# A nanobody against a helix-and-loop surface of a HAD family hydrolase

A glycine at the end of a helix is the most distinctive residue of this site. With no side chain, it leaves the backbone open to close packing and hydrogen bonds. It belongs to a HAD family hydrolase from an unclassified Oleiphilus, and the sequence shown may be just one domain.

Target: MSEQIRAIIFDLDGTLVSSSLNFDRMRKDVGCPPDEDILAYIDALQGKDKEAANAIVYQHEMADARSVELLPGVESLFEQLSIGALKTAIVTRNSREATRRKLEQVGLQVDTILTRECAPAKPHPGALQQLCREWQLKPSEAVYVGDYLYDLLAAEHANMHSCLYAQDHLPDYAERAGFVCNDYASFFDLLASYIEKK

Starting nanobody (VHH, 118 residues): EVQLVESGGGLVQPGGSLRLSCAASGYTESTRFFGWYRQAPGKGREFVAAIFNKVGHNYADSVKGRFTISRDNSKNTVYLQMNSLRAEDTAVYYCAAYGRGSTGTIYWGQGTQVTVSS

The two are predicted to dock like this:
């Protein structure tokens, strides 16, 4: 077997933990047009307007962090990753502080965490490429797990395997993923099947 | 329920070889993961090698190129071929396994002693 998986990288919200963020409300609060990427909108602001917008996002993220819970099967999944000595990381569009609080709230420990301050935001592949360099791994030795289009695009741009985590309805973009997982209890069986077909 | 039985330990000279085996019994589900860990006197248990069925395998840096993990799927058995043994490889070697399912459990064997006399 020439292809081996040595690392699993995860998004945070909607992938490892629940999220109650109301993006429509956040957009209204900062003055961002509907359906526009709020982080890109804020990045284009300057001075006091940018500071105010960032403060609003921070407040929403902190409120969300107080109510997050681990998604089903995550605890068992991380036990498996740990005893197999697989490298693990989180790549998230959350701020560093929001990420820290969410992980403390659910009691999840992860060795490597890249937040929005660490690299260009998804769908840019930069965070994934940085992890491969730091781990001295080829992109084909890692899998990125996420629940949204930006996750799949980031993996695609990094030439990395991807898994779409989708508990309920499959979105239009599901075909972009290497494989789809709706139950973490099946994650490694699904991954094995996917790798065997390559 | 699930029992892991290690075998193949013993006394060996530096530069020598040993082959450890770990057989799982009493199990009704496919065992997805096998791993080897070791514990030297006065030290914590440390990772040696692991194999994920069909996904891949990992090695600790200290054993890369000297140790090889392999699996016989038909017998639910994992092997650790240890070559070029050194005194620092002296330890009790434990097999670990993780079963598929919602109540997944890490199972540990009782260990087998490997002694490399210098």

Numbering is sequential along each chain, without an antibody scheme. All structures and binding effects here are computed estimates that experiments would have to confirm.

The glycine is target G84, and the nanobody's F33, F47, A50 and F52 gather around it. CDR2 extends toward the target's N-terminal segment and the helix carrying F188 to A192, while CDR3 lies along target S76 to I83. Each variant mutates the nanobody and is compared with the parent sequence, meaning the best design up to that point.

## CDR2 and the target's N-terminal segment

H57T, in CDR2, improves the modelled interface. Threonine keeps the hydrogen bonding that histidine has with target Q4, including through the backbone, and nanobody R32 gains a hydrogen bond to the backbone of target A185. A compact polar residue seems sufficient here, though the local contacts don't explain the gain. T57 enters the parent sequence.

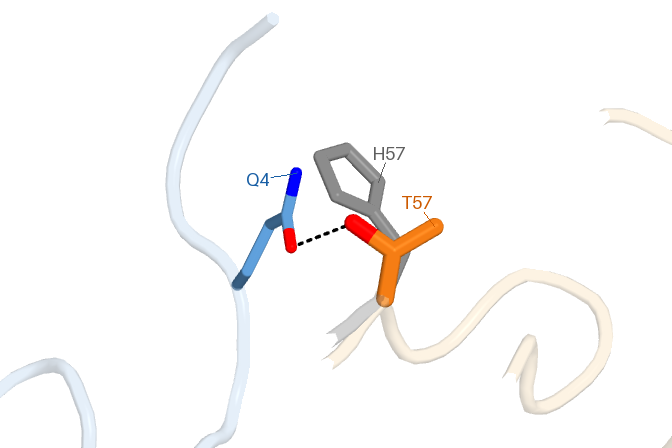
H57T beside target Q4, with the old side chain in gray, the new one in orange and the target in blue. In every panel, a dashed line is a polar contact in that particular model; the text counts only contacts that most of the models share.

With G56L, next door, predicted binding is unchanged. Glycine only grazes target Q4, whereas leucine packs against target L191 and A192. Nanobody N58 also gains a hydrogen bond to target Q4, and D61 a salt bridge to target R6. However, nanobody K54 loses target E196, and V55 loses its backbone hydrogen bond with target I5. Gains and losses may cancel, and G56 stays.

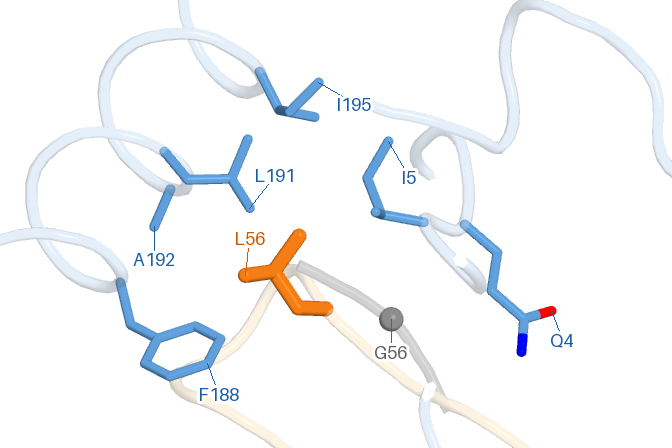
G56L with target Q4, I5, F188, L191, A192 and I195.

## The acidic rim at target D189 and E196

The CDR2 mutation N53R is predicted to impair binding severely. Asparagine brushes target A192, and arginine makes only glancing contact with that residue and target D189. No salt bridge forms, so in this setting the loop may be accommodating a bulky charge for little return. It is not carried forward from this variant.

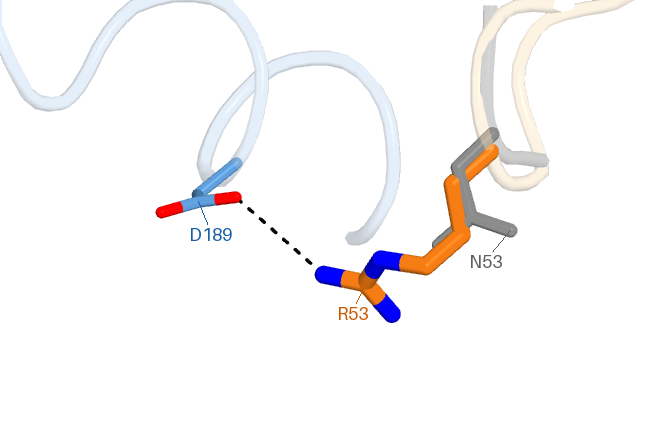
N53R near target D189.

R100A, in CDR3, makes no appreciable difference in silico. Although R100 pairs with target D189 in the starting model, it is only marginally in contact in the current parent sequence. Alanine has no stable contact, so there is probably little to lose. R100 remains.

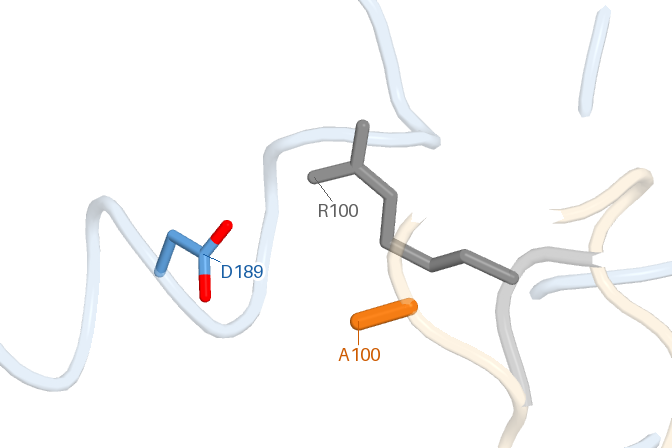
R100A near target D189.

Predicted binding is reduced by K54A in CDR2. Lysine packs against target E196 and forms a salt bridge with it. Alanine still touches E196 and also meets target A192, but cannot pair with a charge, which plausibly explains the cost. Lysine is kept.

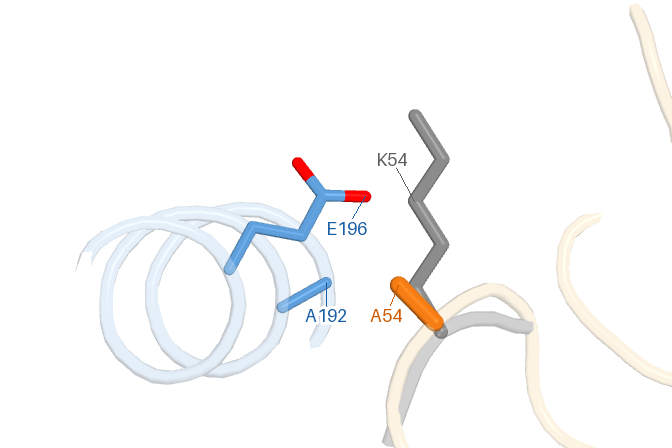
K54A with target A192 and E196.

## The hydrophobic surface around target G84

Combining F33R in CDR1 with F52M and V55S in CDR2 makes the modelled interface deteriorate sharply. In the parent sequence, F33 packs on target Q80 and I83, F52 on target G84, L86 and F188, and V55 on target I5, L191 and A192. The variant has no reliable pose from which to read new contacts. Adding charge and polarity while removing aromatic rings probably suits this surface poorly, but no single mutation can be blamed, and all are discarded.

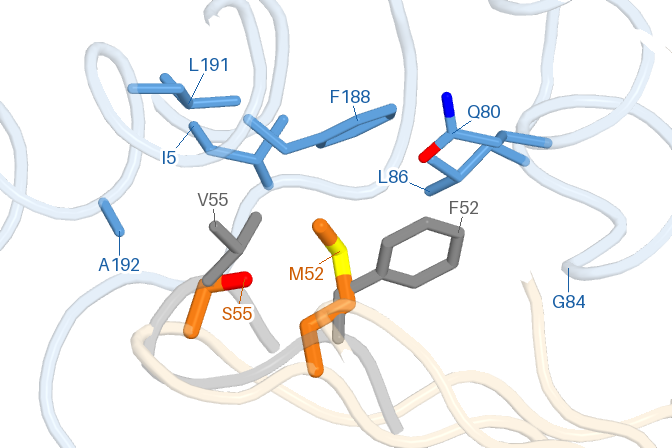
F52M and V55S laid onto the parent pose, with target I5, Q80, G84, L86, F188, L191 and A192.

V55N on its own underperforms badly in silico. Valine combines hydrophobic packing with a backbone hydrogen bond to target I5, while the asparagine variant cannot be placed with confidence. An amide pressed against nonpolar side chains would shed water without finding good partners, a possible source of the penalty. V55 stays for this round.

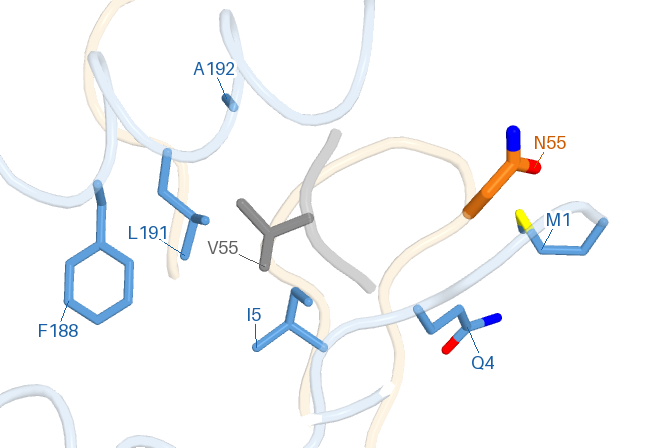
V55N laid onto the parent pose, with target M1, Q4, I5, F188, L191 and A192.

F33V, in CDR1, is predicted to improve binding. Valine packs on target Q80 and I83 just as phenylalanine does, and nanobody F52 now reaches Q80 too. The smaller hydrophobe may let its neighbour settle closer. Nanobody R32 loses its hydrogen bond to target A185, and K54 its packing on target E196, though that salt bridge survives. V33 joins T57 in the parent sequence.

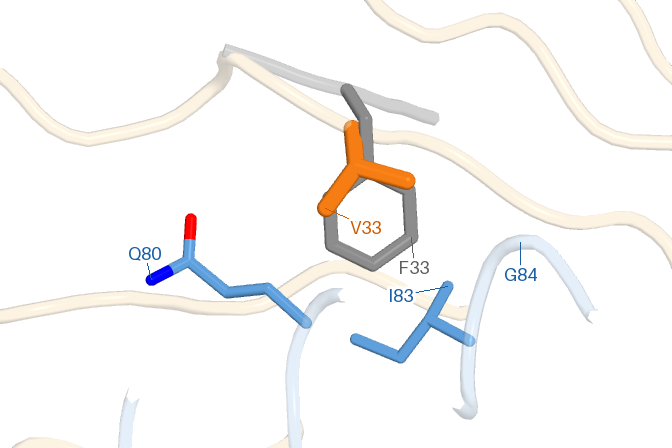
F33V with target Q80, I83 and G84.

## CDR3 and CDR2 on either flank

The modelled interface deteriorates markedly with Y98K in CDR3. Tyrosine hydrogen bonds to target S76 and lies across S76, E79 and Q80. Lysine instead packs on target S82 and I83 in a shifted pose. Nanobody N53 gains contact with target D189, and R32 with target Q80, but Y37 loses its hydrogen bond to the target S82 backbone and V55 leaves target I5. A flexible chain seems a poor substitute for the ring and hydroxyl, so Y98 is retained.

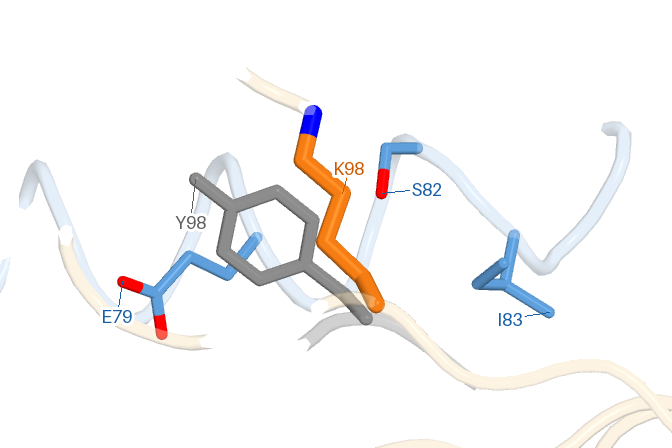
Y98K with target E79, S82 and I83, the old binder laid onto the new pose.

Back in CDR2, K54I underperforms the parent sequence in silico. The salt bridge to target E196 disappears, and isoleucine finds no steady partner. Nanobody V55 also loses target I5, F52 loses target Q80, and K64 comes near the like-charged target R6. As with alanine, a nonpolar residue appears unable to replace lysine, which stays.

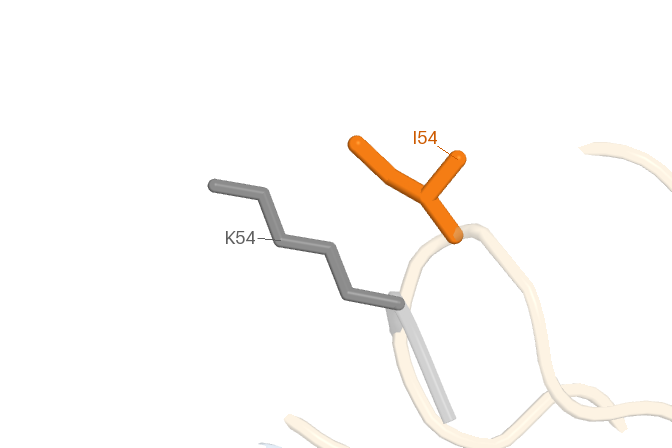
K54I with the old binder laid onto the new pose and no target residue close enough to draw.

Y98L greatly reduces predicted binding. Leucine keeps the packing on target E79 and Q80 but loses both the packing and the hydrogen bond at target S76. Lysine also gives up S76, suggesting that tyrosine's reach to this serine matters, although ring and hydroxyl are not tested separately. Y98 again remains.

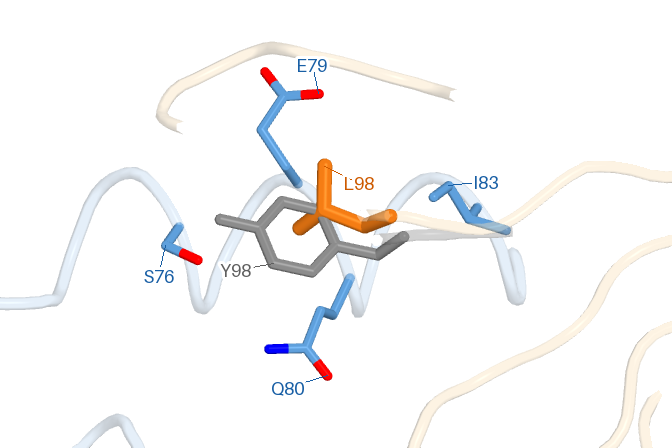
Y98L with target S76, E79, Q80 and I83.

Predicted binding holds level with V55G. Glycine gives up valine's contacts with target I5, L191 and A192, and the pose shifts. Nanobody T57 loses hydrogen bonds to target Q4 and R6, while R32, K54 and D61 pick up target Q80, D189 and R6, respectively. These may compensate. The contrast with asparagine, albeit in an earlier parent sequence, suggests that vacating this patch costs less than putting a polar group on it. The variant is not adopted.

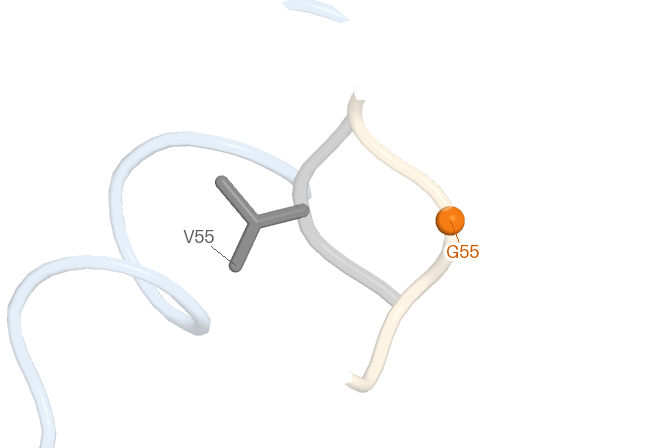
V55G with the old binder laid onto the new pose and no target residue close enough to draw.

## Across the three CDRs

Together, N53R and V55L in CDR2 and I106T in CDR3 outperform the parent sequence in silico. R53 now forms a salt bridge with target D189. L55 trades valine's contacts with target I5 for packing on F188, keeping L191 and A192. T106 preserves isoleucine's packing on target I83 and adds a hydrogen bond to target E79.

No one mutation can take the credit. Still, N53R alone fares very poorly in an earlier background, so arginine's value probably depends on whether its surroundings let it reach the aspartate. All three mutations are carried forward.

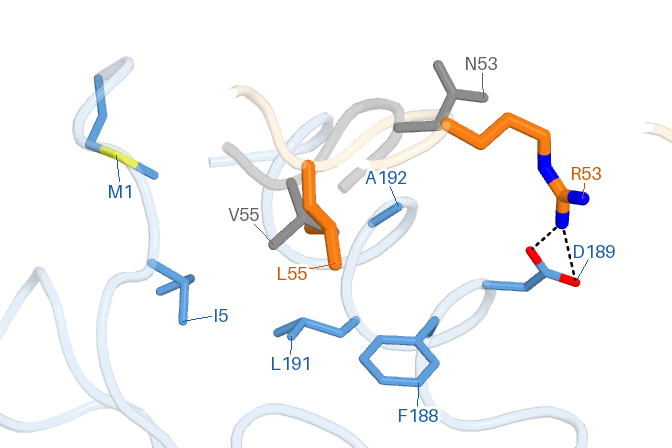
V55L and N53R with target M1, I5, F188, D189, L191 and A192.

R32A, in CDR1, leaves predicted binding essentially unchanged. Alanine still packs on target F188, and its backbone hydrogen bonds to target Q80, as does that of nanobody S30. Meanwhile, nanobody Y98 loses its hydrogen bond to target S76, so that bond alone may not account for tyrosine's value. Arginine's charge seems dispensable, but R32 stays.

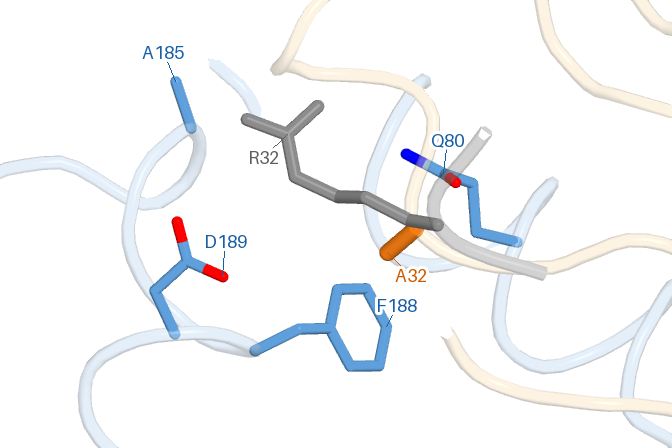
R32A with target Q80, A185, F188 and D189.

The combination of V33L in CDR1 with L55I and N58S in CDR2 is predicted to impair binding. L33 keeps valine's contacts, and I55 keeps leucine's while restoring those with target I5. The shorter S58 loses asparagine's hydrogen bonds to the backbone of target G84 and A85. Nanobody R53 also loses its salt bridge to target D189, although R100 takes over that partner and K54 regains target E196. The losses may outweigh the gains, but the mutations' effects cannot be separated, and none is kept.

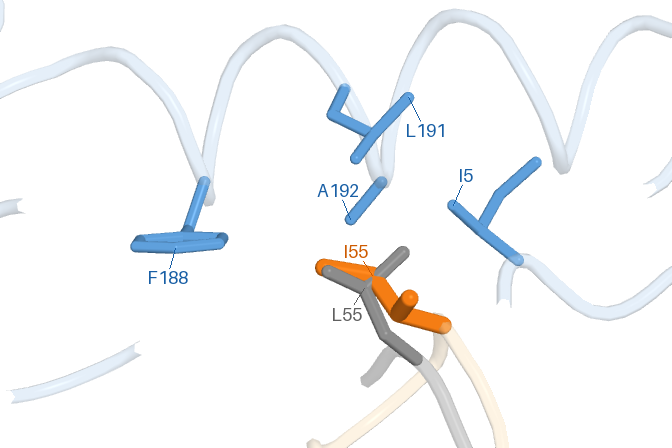
L55I with target I5, F188, L191 and A192.

## The complete interface

The best design overall carries F33V, N53R, V55L, H57T and I106T. It far outperforms the starting nanobody in silico, and its interface is predicted with confidence.

Final nanobody: EVQLVESGGGLVQPGGSLRLSCAASGYTESTRVFGWYRQAPGKGREFVAAIFRKLGTNYADSVKGRFTISRDNSKNTVYLQMNSLRAEDTAVYYCAAYGRGSTGTTYWGQGTQVTVSS

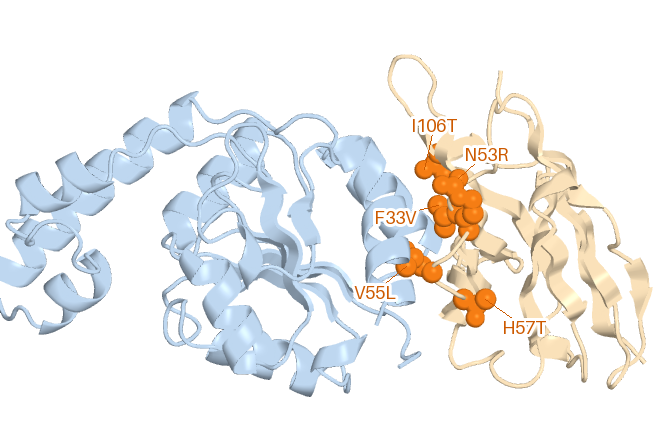
The final complex, with the target in pale blue, the nanobody in pale orange and side chains that differ from the start as orange spheres.

## What this target wants from a binder

The predictions favor close nonpolar packing around target I83 and G84, with valine preferred to phenylalanine at nanobody position 33. Nanobody F47, A50 and F52 complete this surface, while Y37 and N58 hydrogen bond to the target backbone from S82 to A85, though none of these is tested alone.

On one flank, the models strongly favor nanobody Y98 along target S76, E79 and Q80, and the best design adds T106 beside target E79. On the other, they favor threonine at nanobody position 57 near target Q4, and accommodate a hydrophobe at 55 against target F188, L191 and A192. Lysine is preferred at nanobody position 54, even though its salt bridge is absent from the final model. Arginine at 53 looks useful only where it can pair with target D189, and the charges of nanobody R32 and R100 appear to matter little.

The predictions argue against swapping nanobody Y98 for lysine or leucine, making position 54 nonpolar, or placing a polar side chain such as asparagine at 55.